A binder to this site had to cover hydrophobic side chains while accommodating the acidic and basic residues interspersed among them. The largely helical surface belonged to a type II toxin-antitoxin system RelE/ParE family toxin from Flavobterium, and the binder was an antibody Fv. All structures and binding effects described here were predicted by computation, not measured.

Target sequence: MRKLEFSERSLKEIRNTVDYLKVKWSERISDNFLKELKRNIDLIQINPELFPISEFEGLRKCVVSKQTSVFFIIKNNIVYIVSVFDTRQNPNKIKELKL

Starting Fv: VH: EVQLVESGGGLVQPGGSLRLSCAASGFTFSDYKMNWVRQAPGKGLEWVGEIDEEDGEITTHYAESVKGRFTISRDDSKNSLYLQMNSLKTEDTAVYYCARGSSYGGDGGGIQGGLDPWGQGTTVTVSS VL: DIVMTQTPLSLSVTPGQPASISCKSSQSLSPLSSLFYFNWVLQKPGQSPQRLIYETSRRASGVPDRFSGSGSGTDFTLKISRVEAEDVGVYYCMQHVDGITFGQGTKLEIK

The two are predicted to dock like this:
Amino acid sequence: MRKLEFSERSLKEIRNTVDYLKVKWSERISDNFLKELKRNIDLIQINPELFPISEFEGLRKCVVSKQTSVFFIIKNNIVYIVSVFDTRQNPNKIKELKL
Amino acid sequence: EVQLVESGGGLVQPGGSLRLSCAASGFTFSDYKMNWVRQAPGKGLEWVGEIDEEDGEITTHYAESVKGRFTISRDDSKNSLYLQMNSLKTEDTAVYYCARGSSYGGDGGGIQGGLDPWGQGTTVTVSS
Amino acid sequence: DIVMTQTPLSLSVTPGQPASISCKSSQSLSPLSSLFYFNWVLQKPGQSPQRLIYETSRRASGVPDRFSGSGSGTDFTLKISRVEAEDVGVYYCMQHVDGITFGQGTKLEIK
Repeated sequence: MRKLEFSERSLKEIRNTVDYLKVKWSERISDNFLKELKRNIDLIQINPELFPISEFEGLRKCVVSKQTSVFFIIKNNIVYIVSVFDTRQNPNKIKELKL
Repeated sequence: EVQLVESGGGLVQPGGSLRLSCAASGFTFSDYKMNWVRQAPGKGLEWVGEIDEEDGEITTHYAESVKGRFTISRDDSKNSLYLQMNSLKTEDTAVYYCARGSSYGGDGGGIQGGLDPWGQGTTVTVSS
Repeated sequence: DIVMTQTPLSLSVTPGQPASISCKSSQSLSPLSSLFYFNWVLQKPGQSPQRLIYETSRRASGVPDRFSGSGSGTDFTLKISRVEAEDVGVYYCMQHVDGITFGQGTKLEIK
């Protein structure tokens, strides 16, 4: 099993999404986001090569839900989570996504 | 103001039973997970268990030390949490606190992760 | 069970001086669990426990900014930049990743 590491960007994105979902929606919705995210990150860690290469150079993509995607790379014995994007935070922000 | 008030503590012999209650006010009780935490005299905090909701079903989880002997329940129409304690042992002697956990619902007032607020506690003494 | 181990268990501090409390978990918390499911709780003399820090580094309502929390994995820290008399009590770390477990507590006293 490879080591799992998170970029500072990804950790900030996760925290911001949780905060947004807590305030705008509910703690139940933010907790469900975390549960689904954890489940899928565990799958990535076990078999990262099952996930397709994205349109962003060198990044693989895991679709967690309609709203949430995880972008990562594989380097030697490390799975490196580059970004976690959730459209509920800002529906128009997808135009500004640069990985 | 959010309040939790425990009651039902007292003196009981080993092997006996006792039922604790926790009355809640100041928030939408049905939207929240609820917990029991205990503190033996001069000791630290020990989680007893939680009552949770998953997909419309009430579920409970317990510390290994009380599993099979203690039962947590709630009555949302009365804003009340309960702890039924059976087969009590001297090591169950403690102050018992109820504490509010994470929100289930969407009213936006919940607190994710952790226990806030706590009640004042009710004392259970198990002595022969 | 995840065991939380605090050091020191007792701390005597001159007012105005800093204090630091360490909490180690028996299992490494994942990065997500380290962010969201680690807390500090304070029990002042004669009072019930109260939430102090949640989500590892966020201060509960009414907690002064001289309190700060940090950590990940196995190592978590609570710092008080300048101890005041009202800070006396017992500080517990807490995880709620898998059930809930508390550290043994650290008693803070004024010298």

Numbering ran sequentially along each chain. Initially, light P31, L32 and F36 together covered target F6, I14, V18 and L34. Light E55 formed salt bridges with target R15 and K22, and light R58 with target D19. In CDR-H3, heavy S103, Y104 and Q112 engaged target K22, E27, R28 and S30. Each variant was built on and compared with the best design so far, termed the template.

## Variant 1

Heavy G to K at position 106 with Q to D at position 112 was inferior by the score. In the template, heavy G106 grazed target S26, while heavy Q112 hydrogen-bonded to target K22 and S30 and lay against E27. A shorter, acidic side chain may have suited that spot poorly, but the variant could not be placed reliably.

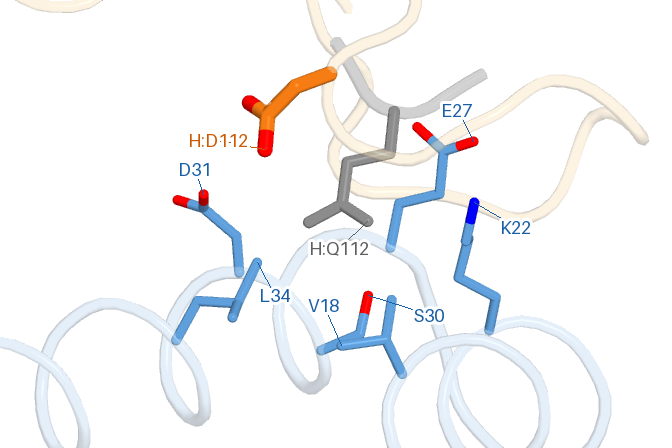
Heavy Q to D at position 112, with the old side chain gray, the new one orange, and target residues including K22, E27 and S30 blue. These views use one predicted model apiece and draw its polar contacts as dashes; some don't hold up in repeat predictions, and the text doesn't count them.

## Variant 2

A weaker binder was expected from heavy G to R at position 101, heavy Y to F at position 104 and light R to Y at position 58. Heavy G101 had lacked a stable contact, and heavy Y104 had made a backbone hydrogen bond with target R28. No dependable complex emerged, although tyrosine could not have preserved the salt bridge from light R58 to target D19.

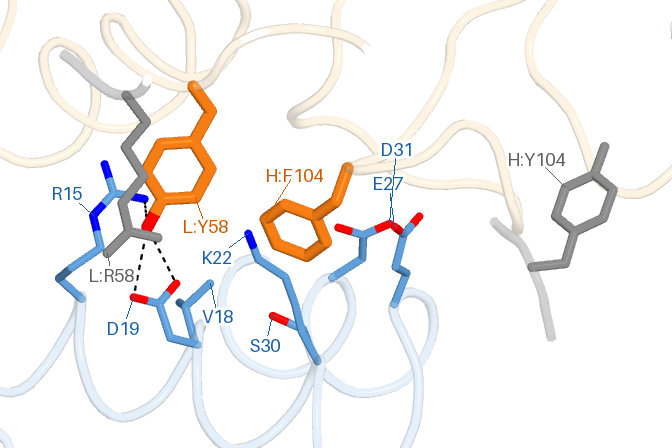
Light R to Y at position 58 and heavy Y to F at position 104, with target R15, D19 and E27.

## Variant 3

Heavy G to M at position 106, light F to L at position 36 and light R to L at position 58 proved far inferior by the score. The mutations removed both a ring resting on target I14, V18 and L34 and the charge paired with target D19. Either loss could have mattered, but the binding geometry remained uncertain.

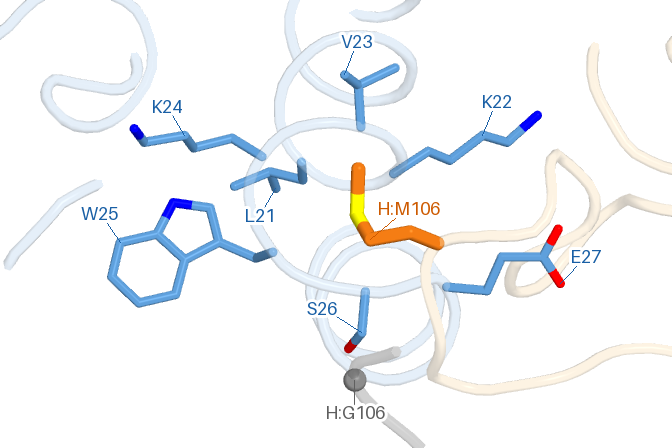
Heavy G to M at position 106, overlaid on the template pose, with target W25, S26 and E27.

## Variant 4

With heavy S to R at position 103 and light S to W at position 57, the Fv was expected to be a much weaker binder. Heavy S103 had rested against target E27, and light S57 had brushed target R15. The larger replacements may have crowded the interface, though no trustworthy pose was available to confirm this.

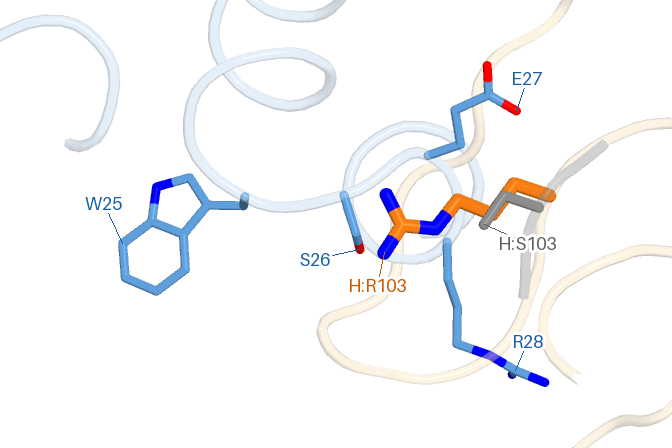
Heavy S to R at position 103, overlaid on the template pose, with target E27 and R28.

## Variant 5

Two heavy mutations, G to A at position 105 and G to N at position 108, gave a design inferior by the score. Heavy G105 had only skimmed target E27 and R28, and heavy G108 had no persistent partner. These contacts did not explain the result, and the variant's placement was unresolved. The loop may have needed glycine's backbone freedom.

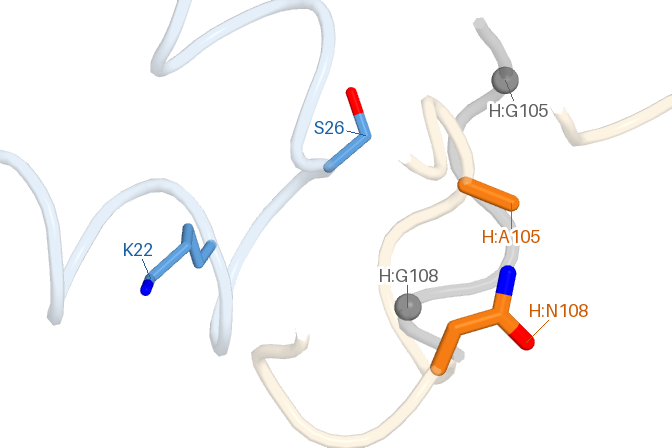
Heavy G to A at position 105 and G to N at position 108, with target K22 and S26.

## Variant 6

Light P to W at position 31 and F to W at position 36 were together expected to weaken binding. Light P31 had contacted target F6, and light F36 the neighboring hydrophobic patch. No reliable structure was obtained, but two indole rings may have exceeded the available space.

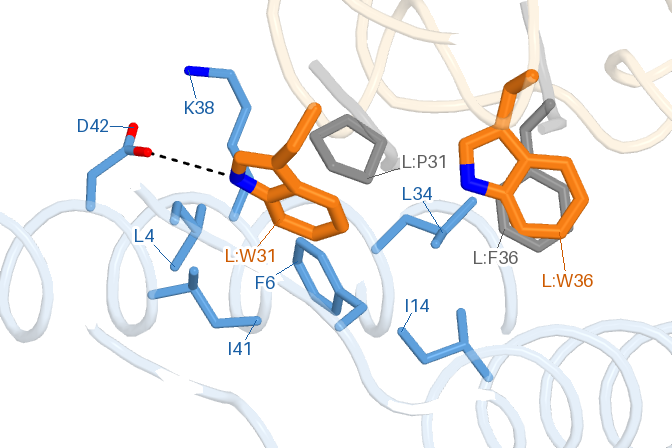
Light P to W at position 31 and F to W at position 36, with target F6, I14 and L34.

## Variant 7

Heavy I to H at position 111 with light S to Q at position 57 was about level with the template by the score. Whereas heavy I111 had no steady partner, the histidine hydrogen-bonded to target D31. Light Q57 also made fuller contact with target R15. The cost of desolvating these polar groups may have offset the gains, and neither mutation was kept.

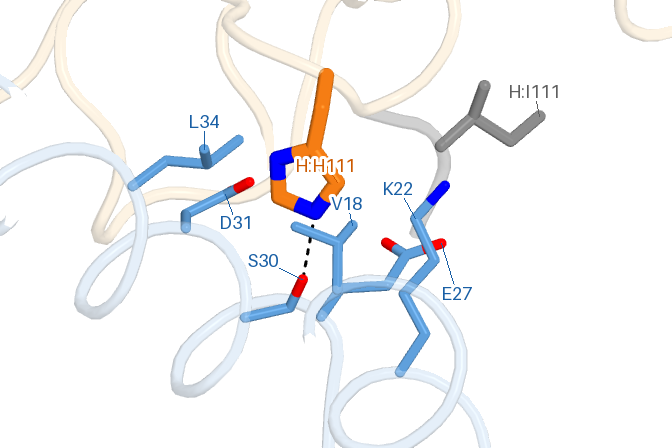
Heavy I to H at position 111, with the template overlaid on the new pose near target E27, D31 and L34.

## Variant 8

Light E to D at position 55 combined with R to Y at position 58 was inferior by the score. The original CDR-L2 pair had complemented the charges of target R15, K22 and D19. Shortening the acid and removing the cation plausibly disrupted that network, although the new contacts could not be assigned.

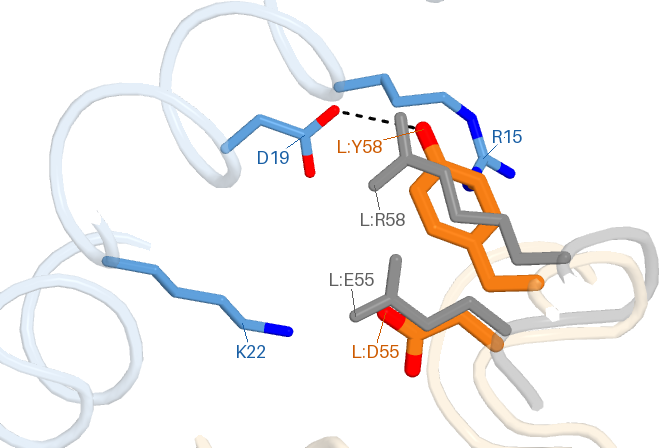
Light E to D at position 55 and R to Y at position 58, with target R15, D19 and K22.

## Variant 9

The single mutation heavy Q to E at position 112 was expected to yield a weaker binder. It replaced the amide bonded to target K22 and S30 with a similarly sized carboxylate. No convincing pose resulted. Repulsion from target E27 and D31 was a possible cause, at least in the template's arrangement.

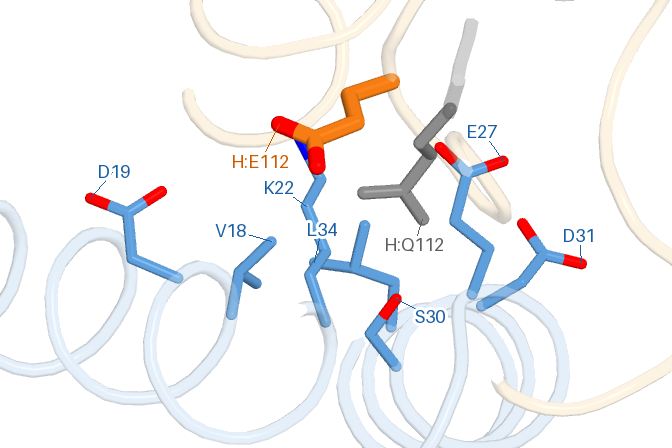
Heavy Q to E at position 112, overlaid on the template pose, with target K22, E27, S30 and D31.

## Variant 10

Heavy I to S at position 111 was superior by the score and became the template. The isoleucine had made no consistent contact, the serine only grazed target E27, and heavy Y104 lost its backbone hydrogen bond with target R28. The contacts therefore left the improvement unexplained.

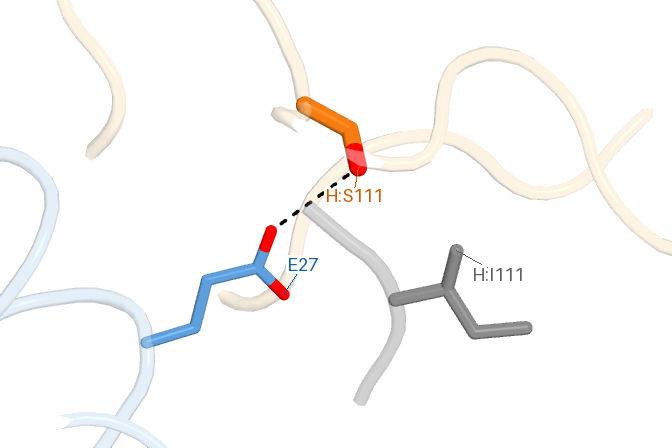
Heavy I to S at position 111, with the previous template overlaid on the new pose beside target E27.

## Variant 11

A stronger binder was expected from heavy Q to R at position 112 with light H to R at position 96, and both were carried forward. Heavy R112 kept a hydrogen bond to target S30, turned a hydrogen bond to D31 into a salt bridge, and reached L34, despite lying near the like charge of K22. Heavy Y104 regained its bond with target R28, while light E55 lost its bridge to target K22. Light position 96 had no stable contact before or after, but the two contributions were not separated.

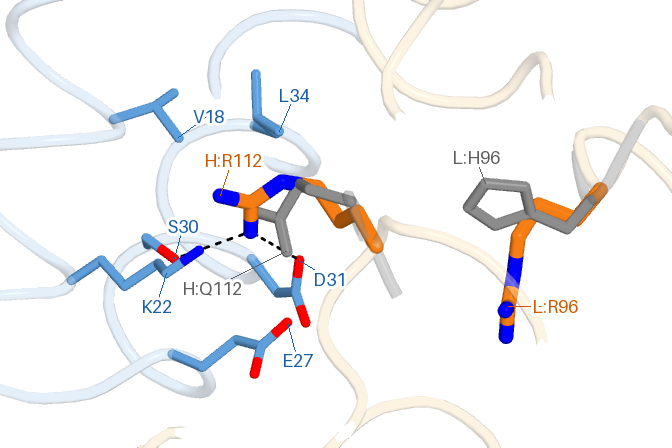
Heavy Q to R at position 112 and light H to R at position 96, with target E27, S30, D31 and L34.

## Variant 12

Heavy Y to E at position 104 with light E to Y at position 55 was far inferior by the score. The first mutation removed a ring lying against target R28, and the second the acid paired with target R15. Both arginines probably lost suitable partners, although the complex could not be modelled with confidence.

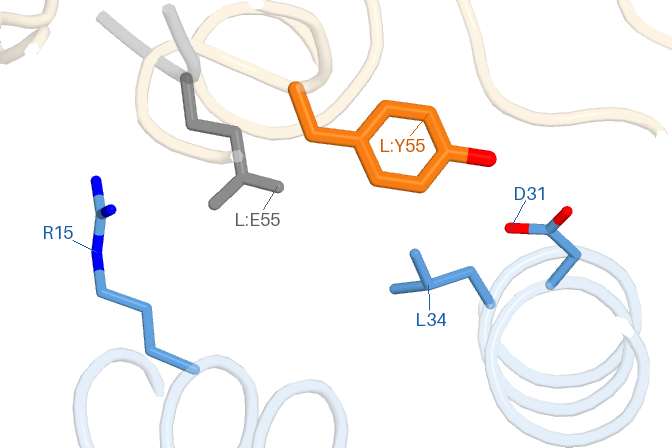
Light E to Y at position 55, with target R15, D31 and L34.

## Variant 13

Heavy S to G at position 103 and R to E at position 112 produced an Fv expected to be a weaker binder. Heavy G103 made only marginal contact with target E27. Heavy E112 retained a backbone hydrogen bond with that residue but lost target S30, D31 and L34. Salt bridges gained from heavy E54 to target R28 and from light E55 to target K22 apparently did not compensate.

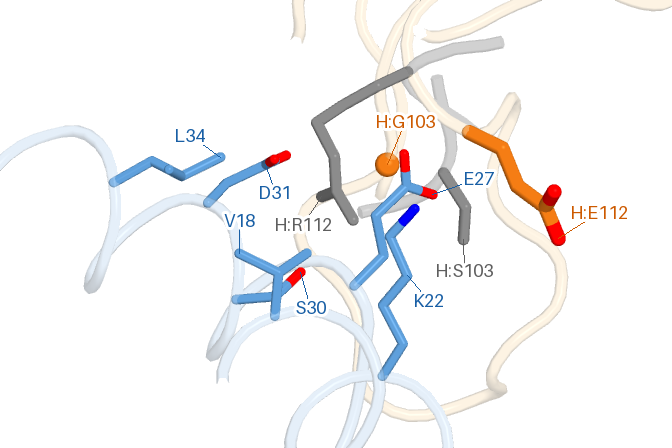
Heavy S to G at position 103 and R to E at position 112, with target E27, S30 and D31.

## Variant 14

Heavy G to Y at position 106, heavy R to E at position 112 and light P to I at position 31 were jointly superior by the score and entered the template. The pose shifted. Heavy Y106 lay against target W25, light I31 maintained contact with target F6, and heavy E112 only brushed target K22 and E27. Target R28 lost its backbone hydrogen bond with heavy Y104 but gained one with heavy E53, plus a salt bridge to heavy D52. The rearrangement may have made glutamate tolerable at heavy position 112, unlike in variants 9 and 13.

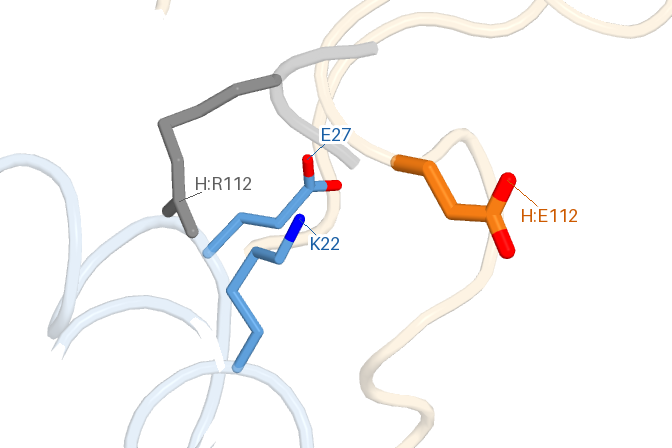
Heavy R to E at position 112, with the previous template overlaid on the new pose near target K22 and E27.

## Variant 15

With heavy S to I at position 111 and G to S at position 113, the Fv was expected to be a much stronger binder and became the template. Both positions gave up hydrogen bonds with target E27. Heavy I111 instead rested on target D19 and made a backbone hydrogen bond with K22, while heavy S113 made only glancing contacts. Light Y37 also reached target L34. Isoleucine had been inferior to serine in variant 10, so its value probably depended on the shifted pose or on heavy S113.

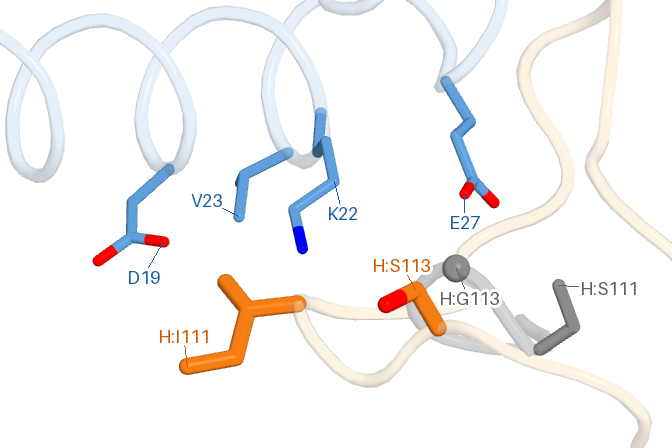
Heavy S to I at position 111 and G to S at position 113, with the previous template overlaid on the new pose near target D19, K22 and E27.

## Variant 16

Light F to V at position 36, made alone, was far inferior by the score. The phenyl ring had spanned target I14, R15, V18 and L34, and no credible pose was found without it. Valine was presumably too short to fill this patch, consistent with the poor result of the leucine-containing variant 3.

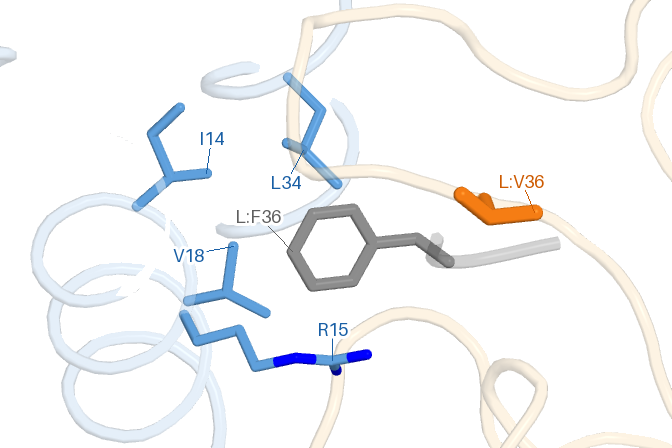
Light F to V at position 36, overlaid on the template pose, with target I14, R15, V18 and L34.

## Final design and site preferences

Variant 15 was the best overall and far superior to the start by the score. It differed from the start in carrying heavy Y106, E112 and S113 and light I31 and R96.

Final Fv: VH: EVQLVESGGGLVQPGGSLRLSCAASGFTFSDYKMNWVRQAPGKGLEWVGEIDEEDGEITTHYAESVKGRFTISRDDSKNSLYLQMNSLKTEDTAVYYCARGSSYGYDGGGIESGLDPWGQGTTVTVSS VL: DIVMTQTPLSLSVTPGQPASISCKSSQSLSILSSLFYFNWVLQKPGQSPQRLIYETSRRASGVPDRFSGSGSGTDFTLKISRVEAEDVGVYYCMQRVDGITFGQGTKLEIK

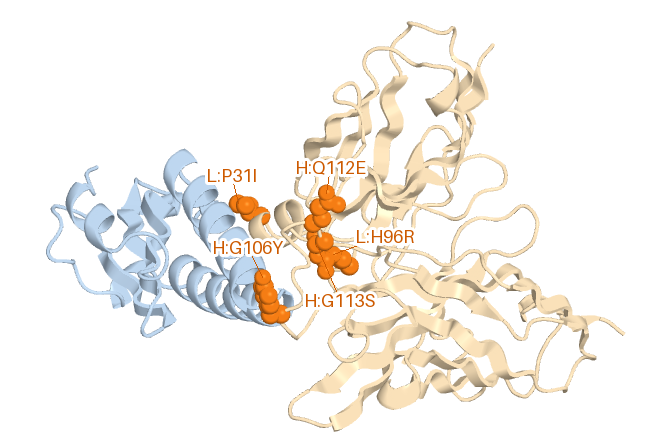
The final complex, with the target pale blue, the binder pale orange and side chains differing from the start as orange spheres.

The predictions favored a hydrophobic CDR-L1, with light F36 over target I14, V18 and L34, flanked by aliphatic light I31 on target F6 and light L32 on target I14, L37 and K38. Light Y37 added a hydrogen bond to target D31. Around this core they favored complementary charges: light E55 with target R15 and K22, light R58 with target D19, light R96 with target E27, and heavy D52 with target R28. In CDR-H3, the preferred design placed small polar heavy S102 and S103 at target E27, aromatic heavy Y104 on target R28, and heavy I111 by target D19 and K22.

The predictions disfavored shrinking light F36. Enlarging it, altering the light E55 and R58 pair, or replacing heavy S103 or Y104 also fared poorly, although only in combined mutations. Preferences at heavy positions 111 and 112 changed with context, and an acid at 112 was part of an improvement only when the pose also shifted.